# Shaping a nanobody against TerB

This site on the tellurite resistance protein TerB from Xaviernesmea poses a mixed chemical problem. Its helices display hydrophobic side chains among charged ones, many of them acidic, while nearby loops expose polar backbone. A binder has to cover the greasy surface without stranding polar groups away from water.

All structures and outcomes here are computational predictions, and none has been tested in the laboratory.

Target sequence: MPTSASPQDALVYVMVMVAAADAVMADPELRRIGHIVRSLPVFDDFTDHRLVRAARDCATLLAGPEGLDITLEVVREALPTRLHETAYALGAELAAADGRLRLEEMRLLDMLRERLGLDRLVCAALDRAAIARSRRAPSQTT

Starting nanobody: QVQLVETGGGLVQPGGSLRLSCTASGFLSSYRLATWYRQAPGKQRELVAVILLRKGATNYTDSVRGRFTISRDNTKNMVYLQMNSLKPEDTAVYYCNVNSTPSWGQGTQVTVSS

This is the structural model for those sequences.
Amino acid sequence: MPTSASPQDALVYVMVMVAAADAVMADPELRRIGHIVRSLPVFDDFTDHRLVRAARDCATLLAGPEGLDITLEVVREALPTRLHETAYALGAELAAADGRLRLEEMRLLDMLRERLGLDRLVCAALDRAAIARSRRAPSQTT
Amino acid sequence: QVQLVETGGGLVQPGGSLRLSCTASGFLSSYRLATWYRQAPGKQRELVAVILLRKGATNYTDSVRGRFTISRDNTKNMVYLQMNSLKPEDTAVYYCNVNSTPSWGQGTQVTVSS
């Protein structure tokens, strides 16, 4: 039996959309997504083969001028409500990897918020948490 | 859960055409999204085509772009996959899905003889 776009696949799609928002997604971004997938309980039993398949499927969905709208709808239909905040949090973590949110990533996160029906205050808190988690330790002065 | 039935598969020569049909329980107008997938024996499931049922926006995997067309007919409660210029690598069981439901039909076998 084939699998549909599972909730786990949809979470990967969110991360891929954000990682590709400004430019073609590079291998370091794929490795970052892989680390998140291996470290979170929502991805228990999620294999590297499924990750590669999900990324390939996401690239197919994103192609062309309507790709973002199509991909967001797939995500909405595949995610149960209890994972909507998780999806946003993962998108925000990818977007904040450089310690700040760029304009294209902020726009994409806002589209995700609207598509998933999330509260603005919740999303602002998730944005702030992602930024806080992405900070580097201060340099030593002595 | 959603009940899905795929029909229209069969044996066809390379270069031939088939039209697959998909029905879902209830009215098609109540769904937002339809997809076709395929799976060859021993291989991973592959996304083939997607349509947003309200807007009509579509997308396709690269290997079928230009040859396959996904469409819907709300009057007949049908989602279709028109497959033209079929190749042996298109041989697979084809499955439809609506709204990313975890439910699946039995699929329909498409075999393209070389």
């Amino acid at each position: 039996m084939p699998t549909s776009a599972s909730p786990q696949d949809a979470l990967v799609y969110v991360m891929v959309m954000v990682a590709a928002a400004d430019a073609v997604m590079a291998d370091p971004e794929l490795r970052r997504i892989g680390h998140i997938v291996r470290s979170l309980p929502v991805f228990d039993d999620f294999t590297d083969h499924r990750l590669v398949r999900a990324a390939r499927d996401c690239a197919t969905l994103l192609a062309g001028p309507e790709g973002l709208d199509i991909t967001l709808e797939v995500v909405r239909e595949a995610l149960p409500t209890r994972l909507h905040e998780t999806a946003y949090a993962l998108g925000a973590e990818l977007a904040a990897a450089d310690g700040r949110l760029r304009l294209e990533e902020m726009r994409l996160l806002d589209m995700l918020r609207e598509r998933l029906g999330l509260d603005r205050l919740v999303c602002a808190a998730l944005d702030r948490a992602a930024i806080a988690r992405s900070r580097r330790a201060p340099s030593q002065t002595t | 859960q959603v009940q899905l039935v795929e029909t229209g598969g069969g044996l066809v020569q390379p270069g031939g055409s088939l039209r697959l049909s998909c029905t879902a329980s209830g009215f098609l107008s109540s769904y937002r999204l339809a997809t076709w997938y395929r799976q060859a024996p021993g291989k991973q499931r592959e996304l083939v085509a997607v349509i947003l049922l309200r807007k009509g926006a579509t997308n396709y995997t690269d290997s079928v772009r230009g040859r396959f067309t996904i469409s819907r007919d709300n009057t007949k409660n049908m989602v279709y996959l028109q497959m033209n210029s079929l190749k042996p690598e298109d041989t697979a069981v084809y499955y439809c899905n609506v709204n990313s439901t975890p439910s699946w039909g039995q699929g329909t076998q498409v075999t393209v003889s070389s």

At the start, binder Leu33, Leu47, Val50 and Leu52 lie against the target helices, with binder Arg32 and Lys55 pairing with acidic side chains. Binder Trp104 rests on the target's N-terminal loop. Each design mutates the running best and is compared with it.

## p.Asn59Trp + p.Asn99Arg

What happens when asparagines in CDR2 and CDR3 become tryptophan and arginine? Predicted binding is reduced. Binder Asn59 hydrogen-bonds to the backbone of target Thr60, Leu61 and Ala63, whereas Trp59 adds packing but keeps only the Thr60 bond. Binder Arg99 loses asparagine's hydrogen bond to target Glu77, and the pose shifts. Neither mutation can be blamed alone.

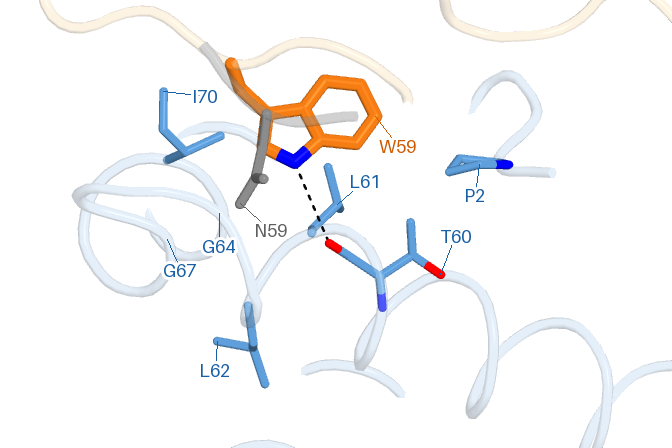
The p.Asn59Trp site, with the old side chain gray, the new one orange and target residues, including Thr60, Leu61 and Ile70, blue. Each close-up shows one of several predicted models, with close polar atoms joined by dashes; the description keeps to bonds found in a majority of the models.

## p.Ser100Leu

Does leucine in place of CDR3 Ser100 make a difference? Predicted binding is essentially unchanged, so serine stays. Both residues lie against target Glu77 and Ala78. Leucine also touches target Ser4 and bonds to it through its own backbone, without evident benefit.

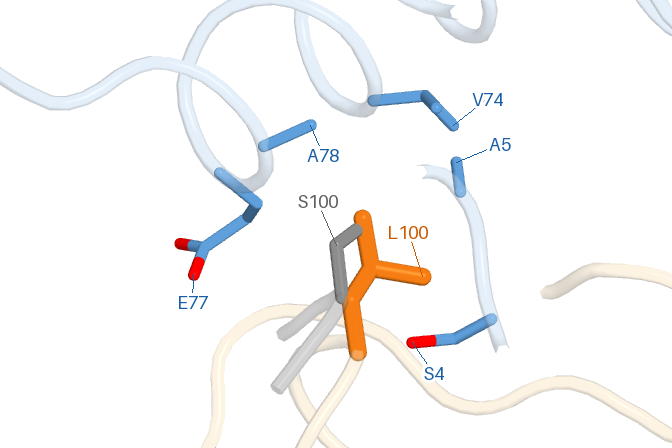
The p.Ser100Leu site beside target Ser4, Glu77 and Ala78.

## p.Leu33Tyr + p.Asn59Tyr

How do tyrosines fare at CDR1 position 33 and CDR2 position 59? This design is a far poorer predicted binder. The original leucine contacts target Val74 and Glu77, and the asparagine bonds to target backbone. The rings may be too bulky, but the model cannot place this nanobody reliably, so the cause is uncertain.

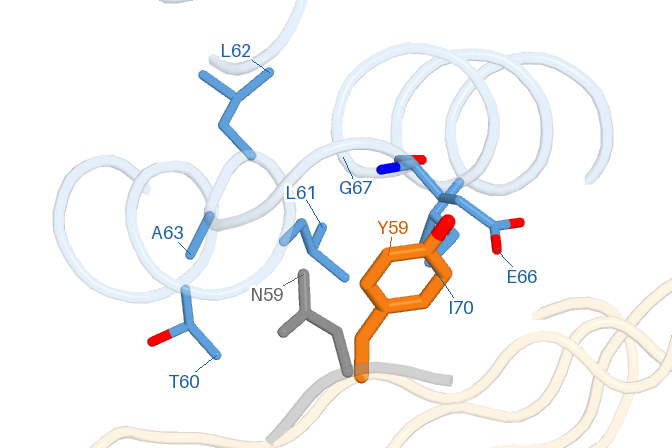
The p.Asn59Tyr mutation laid onto the earlier design's pose, near target Thr60, Leu61 and Ala63.

## p.Ser100Asn

What does asparagine do in place of binder Ser100? It is predicted to boost binding and enters the running best. The residue trades packing against target Glu77 and Ala78 for contact with target Ala5 and a hydrogen bond to its backbone. The amide plausibly reaches a partner that serine's shorter side chain cannot.

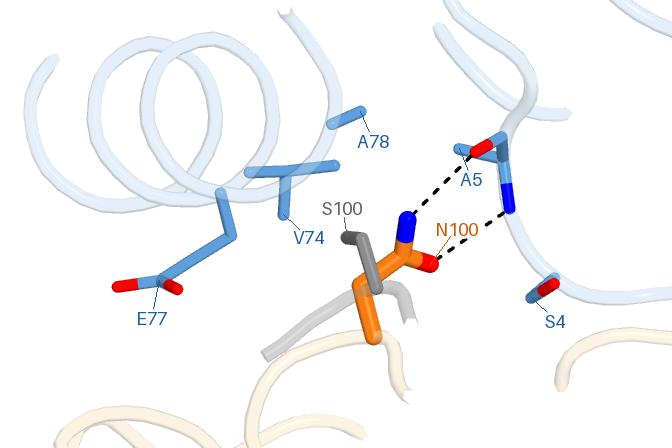
The p.Ser100Asn site with target Ser4, Ala5 and Glu77.

## p.Asn99Tyr

Does tyrosine suit the neighbouring binder position, Asn99? Predicted binding is sharply reduced. Tyrosine keeps the contact with target Glu77, reaches Ser4 and bonds to the Ala5 backbone. However, binder Asn100, Leu52 and Asn59 lose packing against target Ala5, Asp69 and Ala63, respectively, suggesting that the ring fits at their expense.

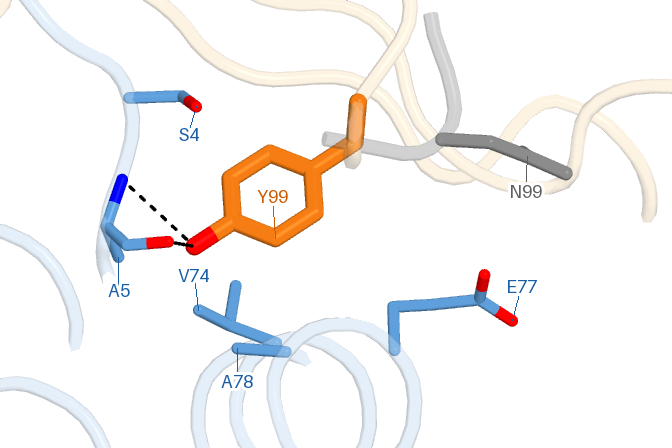
The p.Asn99Tyr site among target Ser4, Ala5 and Glu77.

## p.Lys55Tyr

What follows from exchanging CDR2 Lys55 for tyrosine? The design underperforms in silico. Lysine forms a salt bridge with target Asp69, while tyrosine finds no lasting partner. Losing the charge pair probably explains the decline.

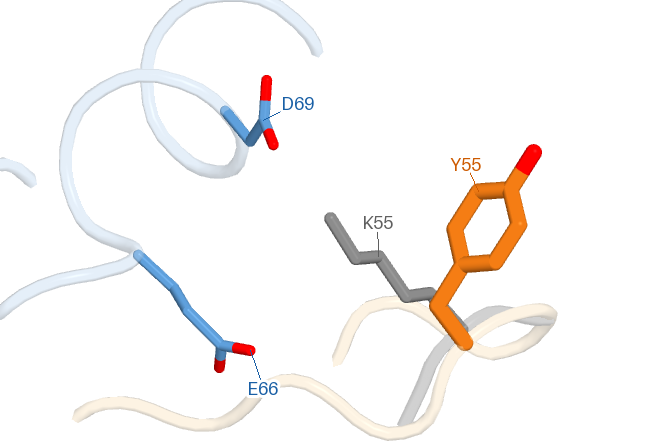
The p.Lys55Tyr site near target Glu66 and Asp69.

## p.Asn100Val

How does valine compare with binder Asn100? It makes a poorer predicted binder. Valine touches target Ser4, Ala5, Glu77 and Ala78, but its side chain cannot hydrogen-bond to the Ala5 backbone. Broader packing apparently does not replace that bond.

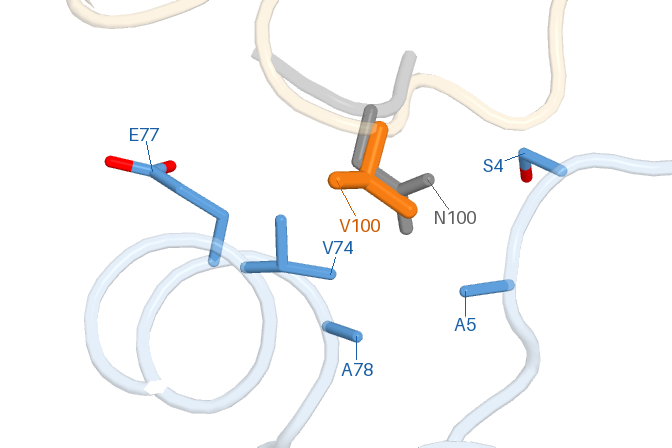
The p.Asn100Val site with target Ser4, Ala5, Glu77 and Ala78.

## p.Arg32Tyr

What is the effect of tyrosine at CDR1 Arg32? It is predicted to diminish binding. Arginine forms salt bridges with target Glu73 and Glu77, whereas tyrosine merely rests against Glu73. Those attractions seem to outweigh any repulsion from nearby target Arg76.

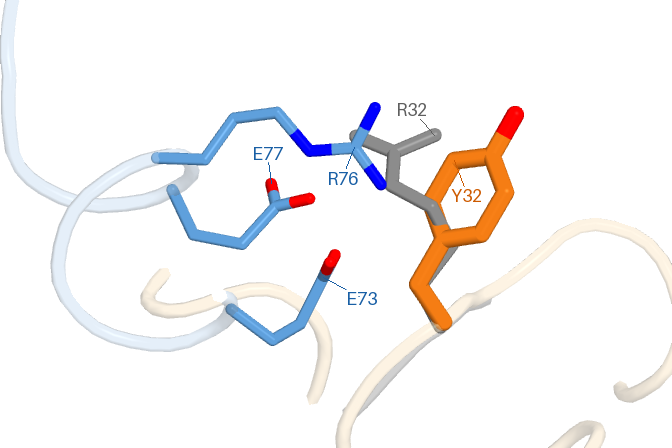
The p.Arg32Tyr site facing target Glu73, Arg76 and Glu77.

## p.Asn100Pro

How does CDR3 respond to proline at position 100? Predicted binding is greatly reduced. Proline still touches target Ala5 but loses the hydrogen bond, and binder Asn99 loses its packing against target Glu77. Proline's constrained backbone may explain why it costs more than valine.

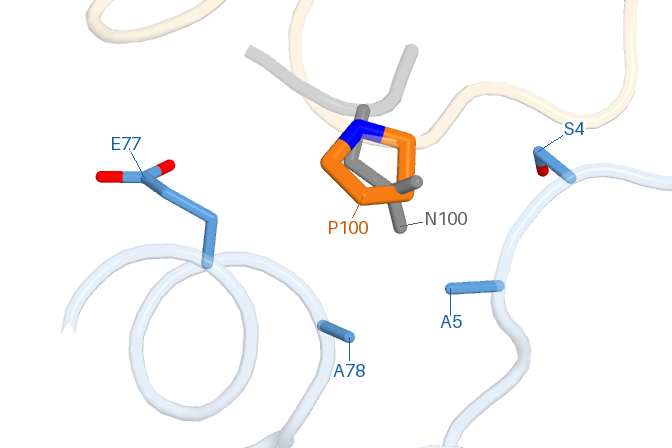
The p.Asn100Pro site beside target Ala5 and Glu77.

## p.Arg32Gly + p.Leu52Glu

What if binder Arg32 becomes glycine and Leu52 becomes glutamate? The design underperforms badly in silico, and no dependable pose emerges. Glycine cannot make arginine's salt bridges, and glutamate brings negative charge to where leucine meets target Asp69, Ile70 and Glu73. Either change could be responsible.

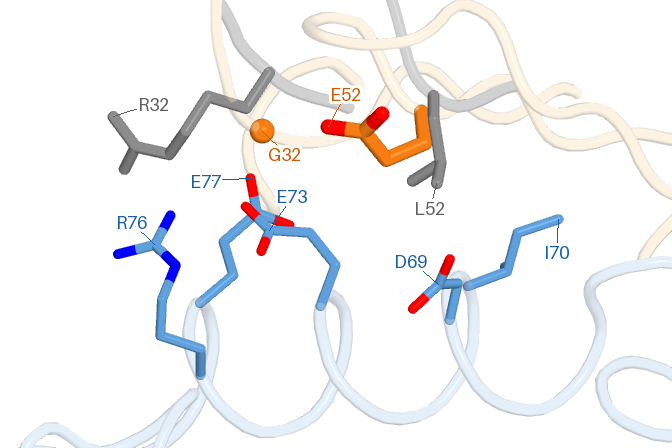
The p.Arg32Gly + p.Leu52Glu sites with target Asp69, Ile70, Glu73 and Glu77.

## p.Thr58Val + p.Pro102Gln

What comes of valine at CDR2 position 58 with glutamine at CDR3 position 102? Predicted binding is improved, and both mutations are carried forward. Before and after, these positions only graze target Ile70 and Ser4, respectively. Elsewhere, binder Gln44 gains a hydrogen bond to target His49, and binder Tyr95 reaches target Met1. The local contacts do not explain the gain, and neither mutation can take sole credit.

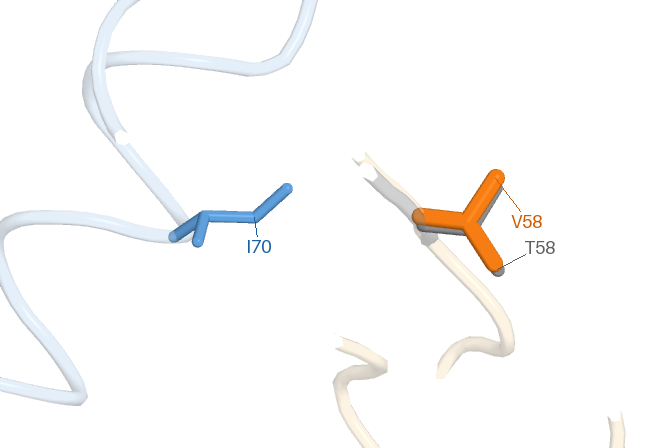
The p.Thr58Val site near target Ile70.

## p.Asn100Lys

Does lysine suit binder position 100? The result is a much poorer predicted binder. Lysine keeps asparagine's contact with target Glu77 but forms no salt bridge, and it gives up both packing and hydrogen bonding at target Ala5. Losing that attachment is a likely cause.

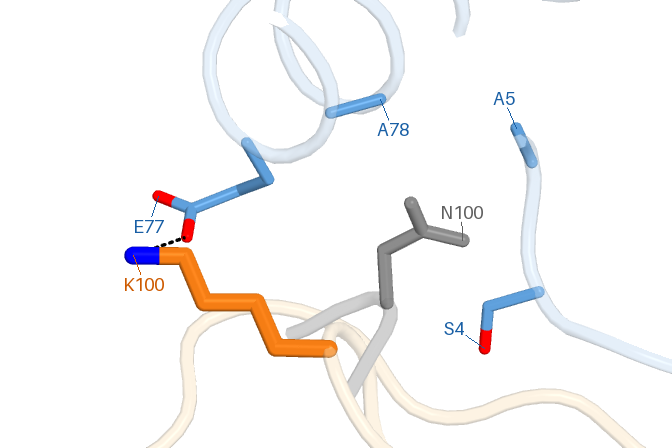
The p.Asn100Lys site with target Ala5 and Glu77.

## p.Asn59Ser

What happens when CDR2 Asn59 shrinks to serine? The design outperforms the running best in silico and replaces it. Serine keeps the hydrogen bonds to the backbone of target Leu61 and Ala63, drops the one to Thr60, and moves its packing from Ala63 to Leu61. A small hydroxyl may fit this stretch more comfortably.

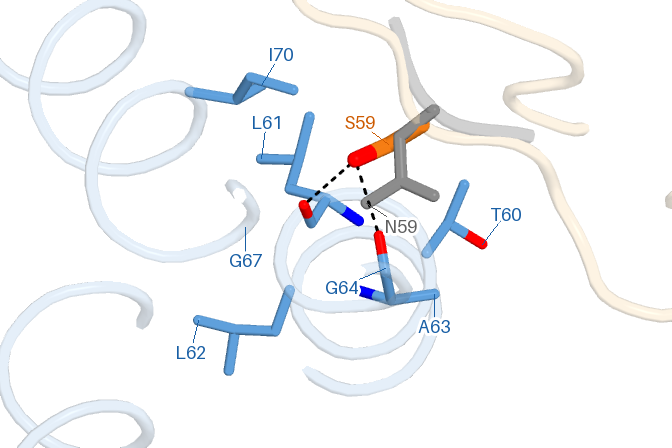
The p.Asn59Ser site beside target Thr60, Leu61 and Ala63.

## p.Asn99Arg + p.Asn100Ile

How does CDR3 fare with arginine at 99 and isoleucine at 100? The pair is predicted to diminish binding. Arginine scarcely reaches target Glu77, against which asparagine rests. Isoleucine packs widely and bonds through its backbone to target Ser4, Ala5 and Glu77, but lacks asparagine's side-chain bond. Binder Arg32 also loses its salt bridge to target Glu77. The two mutations' effects cannot be separated.

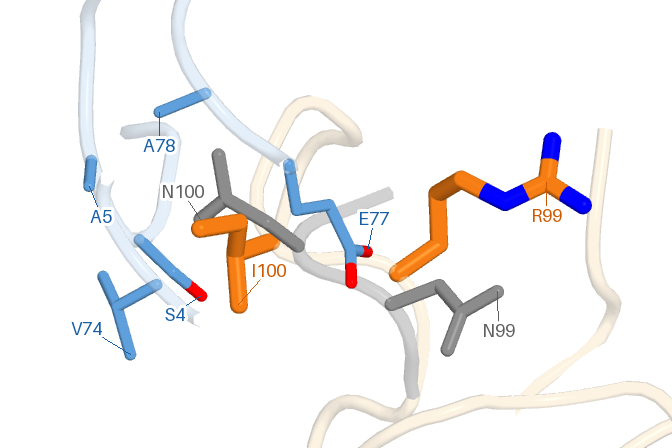
The p.Asn99Arg + p.Asn100Ile sites among target Ser4, Ala5, Val74 and Glu77.

## p.Leu52Phe

What does phenylalanine do in place of CDR2 Leu52? Predicted binding is severely reduced. Leucine fits against target Asp69, Ile70 and Glu73, while the mutant has no trustworthy modelled position. Both side chains are hydrophobic, so size or shape is the likely problem.

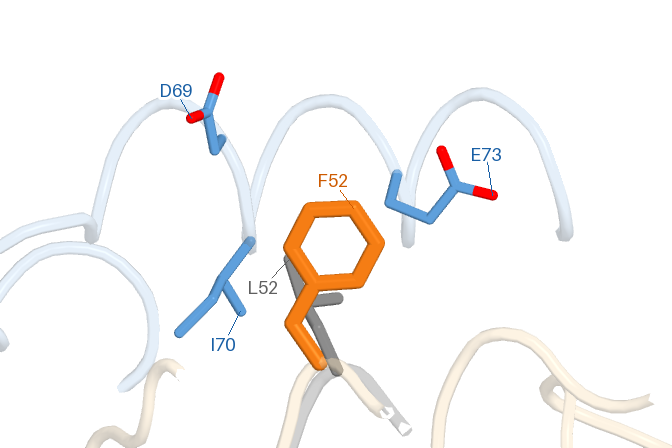
The p.Leu52Phe site with target Asp69, Ile70 and Glu73.

## The final design and the target's preferences

The overall best carries p.Thr58Val + p.Asn59Ser + p.Ser100Asn + p.Pro102Gln. It is a far better predicted binder than the starting nanobody, with a confidently modelled interface.

Final sequence: QVQLVETGGGLVQPGGSLRLSCTASGFLSSYRLATWYRQAPGKQRELVAVILLRKGAVSYTDSVRGRFTISRDNTKNMVYLQMNSLKPEDTAVYYCNVNNTQSWGQGTQVTVSS

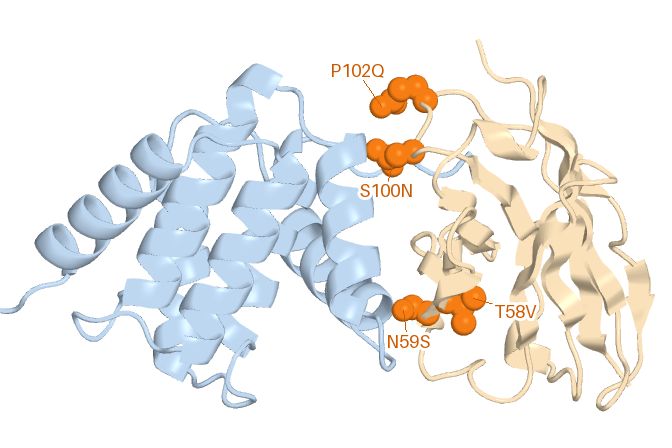
The final complex, with the target pale blue, the binder pale orange and side chains that differ from the start as orange spheres.

The predictions favor positive charges at binder positions 32 and 55, facing target Glu73, Glu77 and Asp69, and leucine at binder position 52 over target Ile70. They also favor compact polar side chains that bond to target backbone: serine at binder position 59 and asparagine at 100, with Asn99 retained alongside. Binder Leu33, Arg45, Leu47, Val50, Tyr95 and Trp104 supply further modelled contacts, although no design tests them individually.

The changes to avoid, on these predictions, are tyrosine at binder positions 32, 55 or 99, phenylalanine at 52, and valine, proline or lysine at 100. Matched charges and well-placed hydrogen bonds appear to serve this site better than added bulk.